# Side-chain swaps in a minibinder against UPF0149 protein PLESHI_13976

A tyrosine flanked by methionines and acidic side chains marked the site studied here, on the UPF0149 protein PLESHI_13976 of *Plesiomonas shigelloides*. All structures and binding effects described below were computed, and none was measured.

Target sequence: MNTSALPDYSSLTASLMAEGIAISAAELHGLLSGLLCGGIKDDSWQVWMHDLTNDGQAYPSELAKVARTMYLQIKQTLNEEEFGFSLLLPEDDESVFDRVDALAEWVSQFLVGLGVAQPGLKKGHAEVGEMIDDLTSISQLGYDLDEDQEELEQSLEEVAEYVRMGAMLCFNTFACAPLVGENAKPTLH

Starting minibinder, 63 residues: SRRIMLRDLLPYVKEYRKKREEVIEKAEEEMGELGEEEEKELRRKVMRLLMPIFREEFRKARQ

Computed backbone of the complex, before any changes:
């Protein structure tokens, strides 16, 4: 599903490349989604984005506005009950092979962002741990060029939906923690 | 670790889609024909409910 709230995939990927930022629109969207699903709630997402994608250098002003808009859209849609969160991938009329590559790239960067936000990733969350194993496999997903493309498109669609649901599971597990801090042992004087 | 090929998932995806269509068909018998957005929402809910089953199929594909 293409939403008017997300930037055009090809345009964003071209803009990133023109500025020497060697990632695709899927990789950027995946990274920001991973940071949010891992529980980042403050402005540190910009520092992480610059460190992980641009050698610590700030994005040029117009790209920074696009990234911020995308970050806010991800945040808003992850918090909605209407299942508005979507992956940013090449359009359905693009090659299924390009779309599979983009999905794997999305997942790879999602896991990077998640791991940065949650260094103890699998602790105490067996279901999330199994999902992360699946996502790791999907980040390495392959294909043969001689396959029936229509059937591959059907499989890609379901795998992409599985990834979307996996991201939301991570969000509900890590980002929806209680507002109160951990109970701490009283300090004695 | 073993690389998963998209073609290796095809049998599992086909079985999942068959189960999903059965659920949608029953929903349409109860509530009438669904619009495009309603059908999309139902598909997302069905994936959520069947996610453990889909995850088990991924586990088999990794063998």
């Amino acid at each position: 599903m293409n939403t008017s709230a997300l930037p055009d995939y090809s345009s964003l990927t071209a803009s990133l490349m023109a500025e020497g930022i060697a990632i695709s629109a899927a990789e950027l969207h995946g990274l920001l989604s991973g940071l949010l699903c891992g529980g980042i709630k403050d402005d540190s997402w910009q520092v992480w984005m610059h460190d992980l994608t641009n050698d610590g250098q700030a994005y040029p002003s117009e790209l920074a506005k696009v990234a911020r808009t995308m970050y806010l859209q991800i945040k808003q849609t992850l918090n909605e009950e209407e299942f508005g969160f979507s992956l940013l991938l090449p359009e359905d009329d693009e090659s299924v092979f390009d779309r599979v590559d983009a999905l794997a790239e999305w997942v790879s960067q999602f896991l990077v962002g998640l791991g940065v936000a949650q260094p103890g990733l699998k602790k105490g969350h067996a279901e999330v741990g199994e999902m992360i194993d699946d996502l790791t496999s999907i980040s390495q997903l392959g294909y043969d060029l001689d396959e029936d493309q229509e059937e591959l498109e059907q499989s890609l669609e379901e795998v992409a939906e599985y990834v979307r649901m996996g991201a939301m599971l991570c969000f509900n597990t890590f980002a929806c923690a209680p507002l109160v801090g951990e109970n701490a042992k009283p300090t004695l004087h | 670790s073993r690389r998963i090929m998209l073609r290796d998932l095809l049998p599992y995806v086909k079985e999942y889609r068959k189960k999903r269509e059965e659920v949608i068909e029953k929903a349409e018998e109860e509530m009438g024909e669904l619009g495009e957005e309603e059908e999309k929402e139902l598909r997302r809910k069905v994936m959520r409910l069947l996610m453990p089953i889909f995850r088990e199929e991924f586990r088999k594909a990794r063998q």

In the starting model, this target tyrosine, Y162, met M51, F54 and F58 of the binder's second helix. The binder's first helix faced a row of target carboxylates, while its N-terminal segment made backbone hydrogen bonds with target G142. Each variant introduced swaps into the best binder so far, termed the template.

## R3T+R7H+R17L

Three binder arginines were replaced. R3 had hydrogen-bonded to the backbone of target Q140, R7 had formed salt bridges with target D144 and E147, and R17 with target E157 and E158. The variant showed poorer predicted binding and could not be placed reliably. Lost charge pairing was a plausible cause, although no single swap could be blamed.

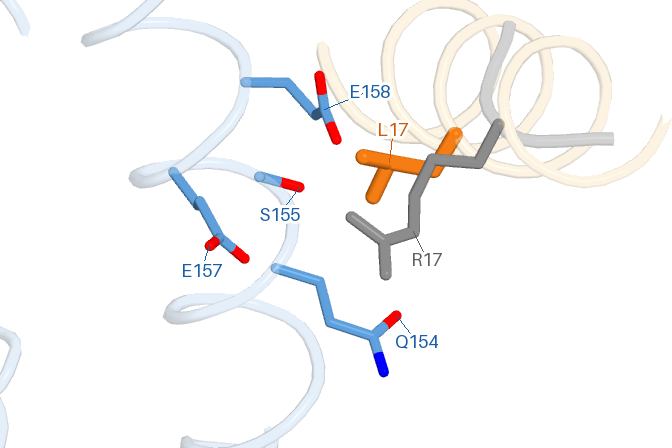
R17L, laid onto the template's pose near target Q154, E157 and E158, with the old side chain gray, the new one orange and target residues blue. The close-ups each come from a single predicted structure, whose polar contacts are dashed; only those that persist from model to model count as bonds in the text.

## F58N

Binder F58, on the second helix, had rested against target D134, I138 and Y162. When F58N was compared with the template, the predicted advantage went to the template. No dependable pose emerged, but a small polar amide was presumably a poor substitute for a ring covering nonpolar surface.

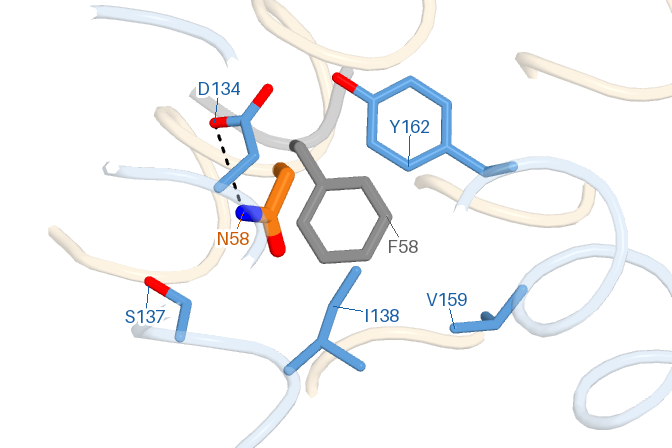
F58N with target D134, I138 and Y162.

## R7N

This swap changed only binder R7, the first-helix partner of target D144 and E147. Its predicted effect was to reduce binding. The pose was uncertain, though asparagine, being short and neutral, probably preserved neither the salt bridges nor the packing against E147.

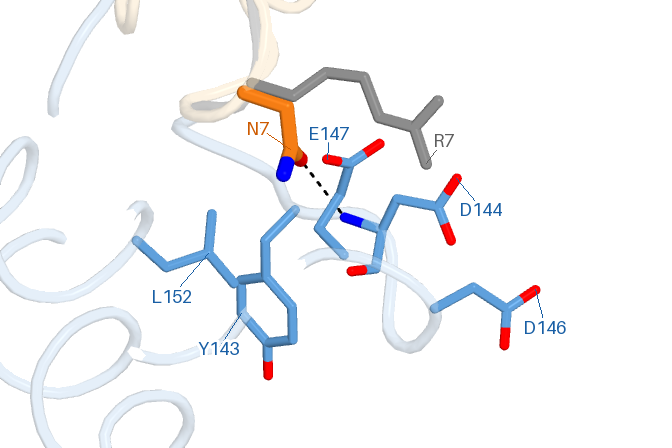
R7N beside target D144 and E147.

## R59K

Binder R59, late in the second helix, had only grazed target E130. The R59K variant showed essentially unchanged predicted binding and was not retained. Lysine found no lasting partner, suggesting that one peripheral positive charge had simply replaced another.

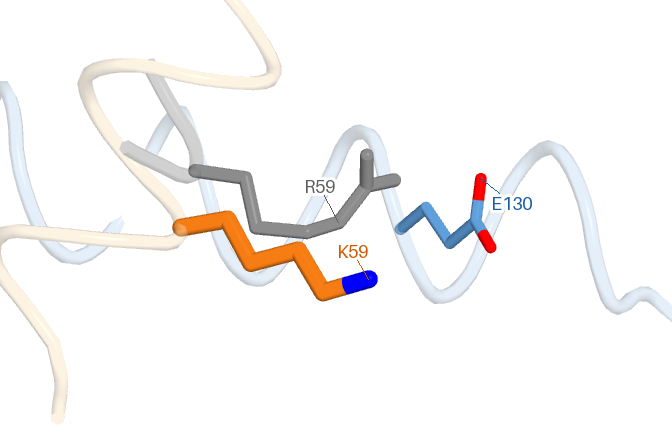
R59K near target E130.

## K40F

Binder K40, on the second helix, had made no persistent contact with the target. Between K40F and the template, the prediction favored the template. The variant had no reliable pose, and the contacts did not explain the loss.

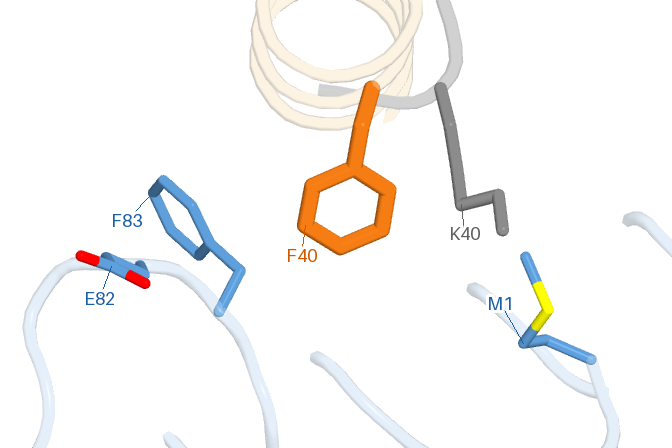
K40F, laid onto the template's pose near target E82 and F83.

## R3K+K40R

These charge-preserving swaps affected binder R3, bonded to the backbone of target Q140, and the unengaged K40. Together they were predicted to reduce binding, and the pose was unresolved. Retaining charge was apparently insufficient, but the two effects could not be separated.

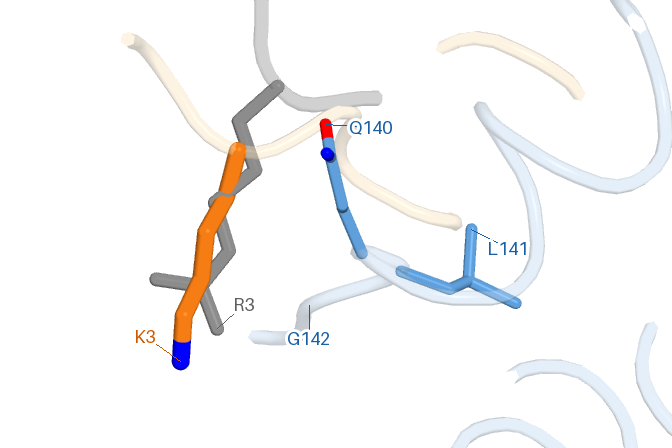
R3K alongside target Q140, L141 and G142.

## R48L+F54Y+F58I

On the binder's second helix, R48 had touched target M165, F54 had touched target E158 and Y162, and F58 had touched target D134, I138 and Y162. The variant showed poorer modelled binding, with no trustworthy placement. Altering both rings around Y162 may have spoiled the fit, although R48L could also have contributed.

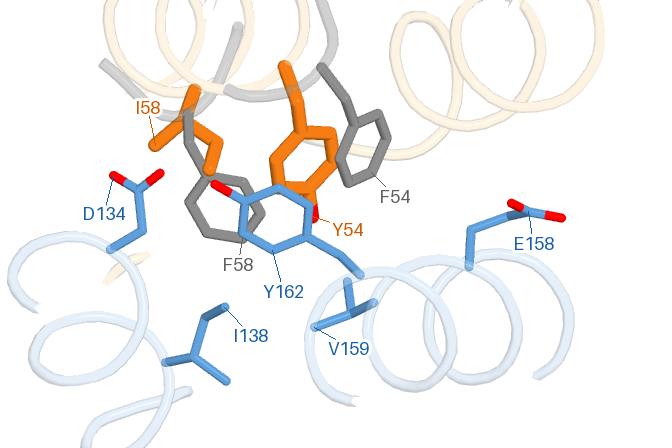
F58I and F54Y with target D134, I138, E158 and Y162.

## R44E+M51K

Binder R44 had lain against target F83, and binder M51 among target M131, Y162 and M165. The predicted comparison with the template was a tie, so the starting design stayed in place.

Binder E44 made no stable contact, whereas K51 still touched Y162 and formed a salt bridge with target E127. Binder R55 exchanged its bridge to E127 for one to target D134. The new pairing may have offset the lost nonpolar packing.

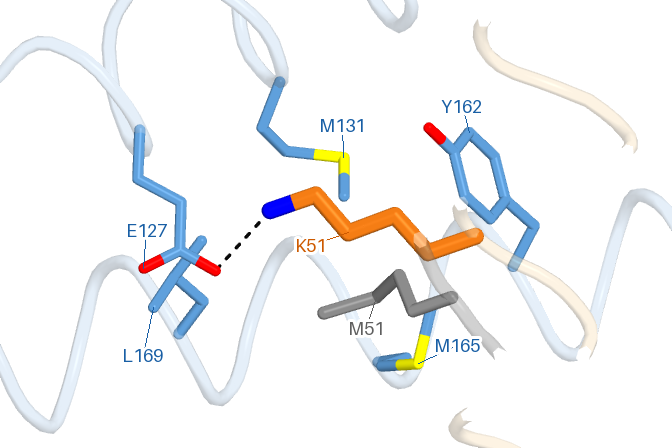
M51K among target E127, M131, Y162 and M165.

## I4L+L6I+R20K

Binder I4, in the N-terminal loop, had touched target S137 and L141, while L6, opening the first helix, had touched target L141, L152 and S155. Binder R20 had paired with target E158. The three swaps greatly improved predicted binding, and this variant became the template.

Binder L4 and K20 kept their predecessors' partners, and the backbone bonds to target G142 survived. Binder I6 reached target V100 in place of S155, and binder R59 gained a salt bridge with target D134. Differently branched side chains may have seated the N-terminal segment better, but no swap was tested alone.

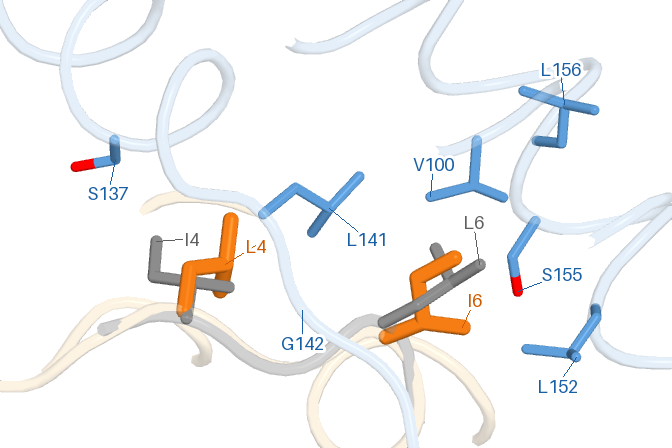
L6I and I4L with target V100, S137, L141, G142 and L152.

## K14Y+M51R+R59E

In the new template, binder K14 had paired with target E151, M51 had rested on target Y162 and M165, and R59 had paired with target D134. The variant showed far poorer predicted binding.

Binder Y14 and E59 both disengaged, although R51 formed salt bridges with target E127 and E130. Since a positive residue at position 51 had been tolerated earlier, the two lost bridges and the added acid near an acidic surface offered a likely explanation. A penalty from the bulkier arginine remained possible.

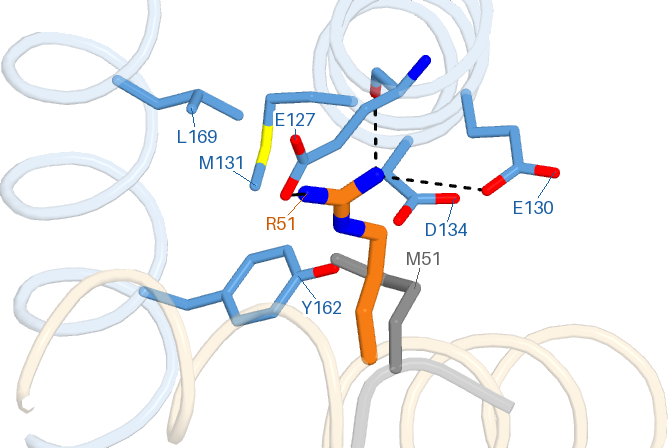
M51R near target E127, E130, M131 and Y162, with the old binder laid onto the new pose.

## R44F

Binder R44, on the second helix, now sat close to another positive residue, target R164. Set against the template, R44F held the predicted advantage and was carried forward. The new ring contacted target E82, F83, R164 and M168, so the swap probably both relieved repulsion and added packing.

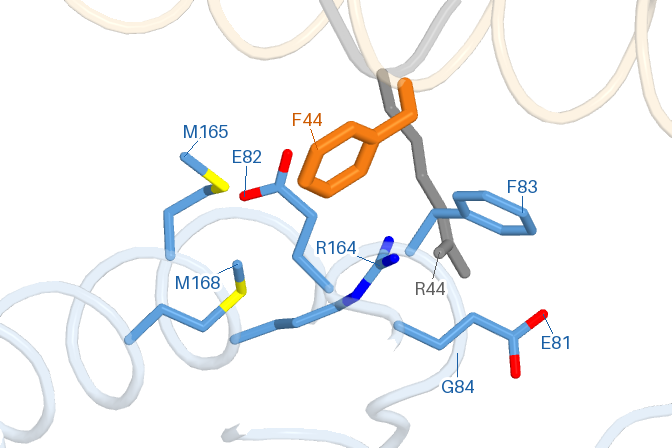
R44F among target E82, F83, R164 and M168.

## L10V

Binder L10, on the first helix, had leaned on target E151. Shortening it to valine did essentially nothing to predicted binding, and the template was kept. V10 still reached E151, suggesting that the smaller side chain sufficed.

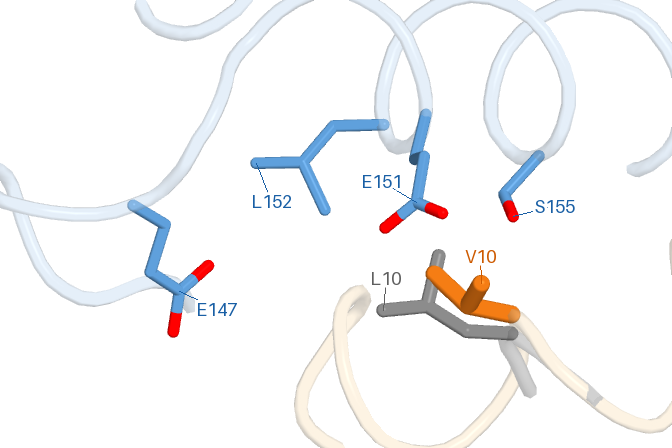
L10V near target E147, E151, L152 and S155.

## E29A+V46T+F58L

Binder E29 and V46 had lacked regular target partners, whereas F58 had covered target D134, I138 and Y162. The variant showed much poorer computed binding.

Binder A29 and T46 remained out of contact, and L58 kept D134 and Y162 but lost I138. This agreed with the earlier losses on replacing F58 and suggested that leucine filled the site incompletely. The other swaps might also have disturbed the binder's own fold.

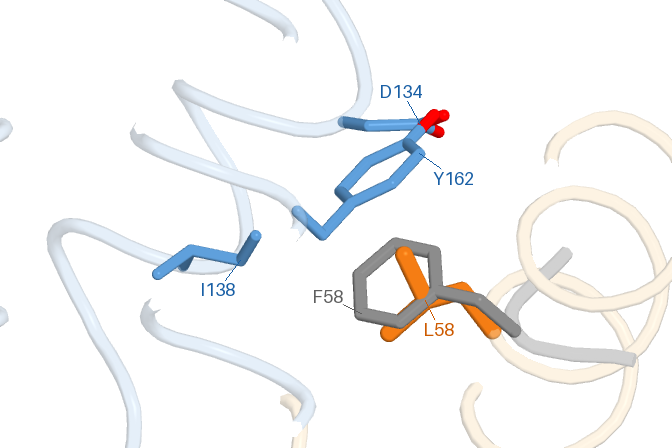
F58L against target D134, I138 and Y162.

## L10V+P52R

The swap at binder L10, next to target E151, was repeated alongside one at P52, which had no lasting target contact. The predicted advantage went to the variant, which became the template.

Binder V10 still touched E151, I6 gained target L156, and R52 found no steady partner. Because L10V alone had been neutral, the gain pointed to P52R, by itself or in combination. Proline lacks the backbone hydrogen-bond donor that a regular helix needs, so its removal may have let the second helix settle better. Added positive charge may also have suited the acidic target.

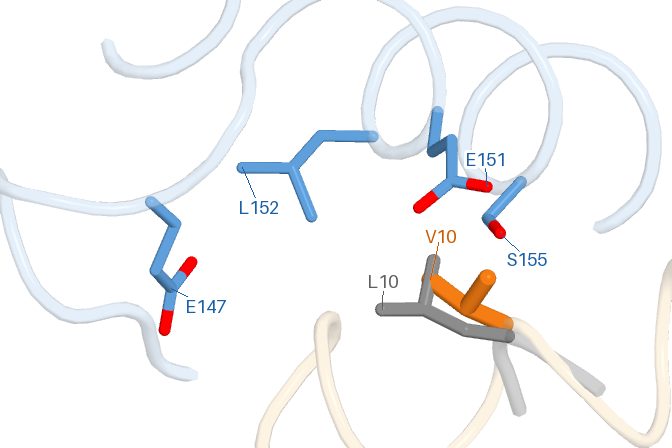
L10V with target E151 and nearby E147, L152 and S155.

## R7W+E36Q

Binder R7 had packed and paired with target E147, while binder E36 had sat near the similarly charged target E81. The swaps left predicted binding about where it was and were not adopted.

Binder W7 spread across target E147, D148, E151 and L152, and Q36 made no persistent contact. Broad packing, which asparagine could not have supplied, may have compensated for the lost salt bridge, perhaps helped by reduced repulsion at position 36.

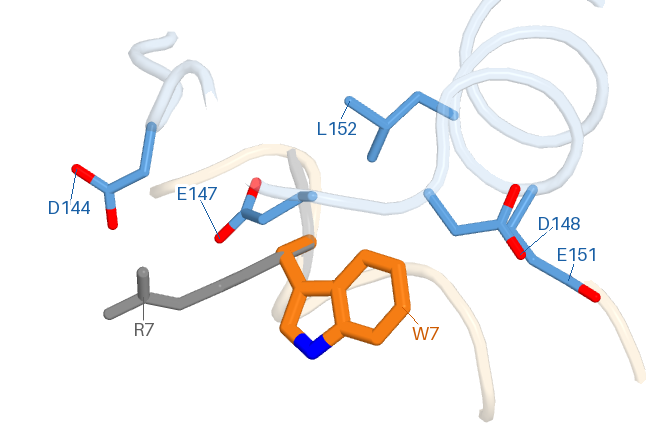
R7W with target E147, D148, E151 and L152.

## R3L+K40Y+R62S

Binder R3 had hydrogen-bonded to target Q140, K40 had by now paired with target E81, and R62 had hydrogen-bonded to target S137. The variant showed roughly unchanged predicted binding, and the template stood.

Binder L3 lay against Q140, Y40 contacted target E81, F83 and L179, and S62 disengaged. New packing possibly balanced the lost polar bonds.

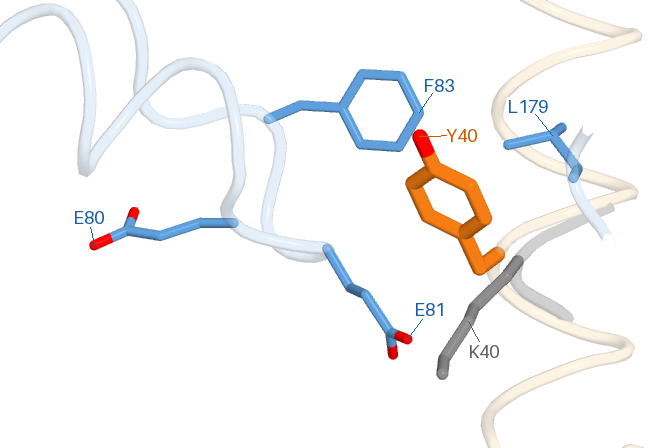
K40Y near target E81, F83 and L179.

## The resulting design

The best design combined I4L+L6I+L10V+R20K+R44F+P52R and was predicted to bind far better than the starting one, with a confidently modelled interface.

Final sequence: SRRLMIRDLVPYVKEYRKKKEEVIEKAEEEMGELGEEEEKELRFKVMRLLMRIFREEFRKARQ

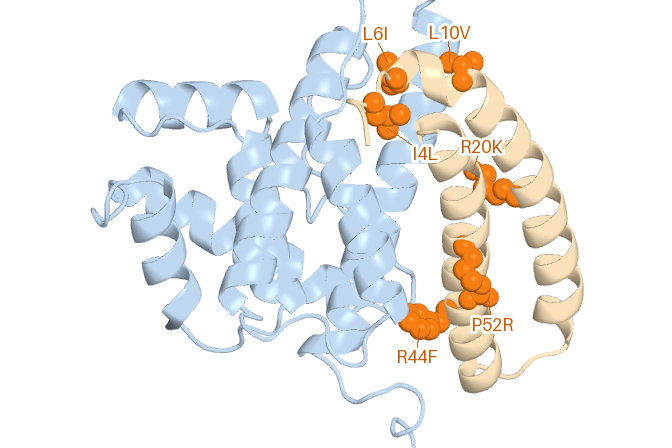
The final complex, with the target pale blue, the binder pale orange and side chains differing from the start as orange spheres.

The predictions favored a binder with two nonpolar anchors. At the N-terminal end, branched aliphatic residues at positions 4 and 6 covered target L141, with I6 extending to target L152 and L156, while their backbones bonded to target G142. On the second helix, binder M47, M51 and F54 covered the surface around target Y162 and M165, and F58 lay on target I138. Phenylalanine appeared the best choice at position 58, since every variant replacing it fared worse. It was also preferred to arginine at position 44, although its partner had shifted to target N172 in the final model.

Around these anchors, the favored design set positive side chains against target carboxylates: binder position 7 against E147, 14 against E151, 17 and 20 against E158, and 55 and 59 against the E130 and D134 patch. Position 10 accepted leucine or valine, and position 7 tolerated a large aromatic in one combination. The predictions argued against a short neutral residue at position 7, a smaller side chain at 58, keeping proline at 52, and combinations that removed several salt bridges to this acidic surface.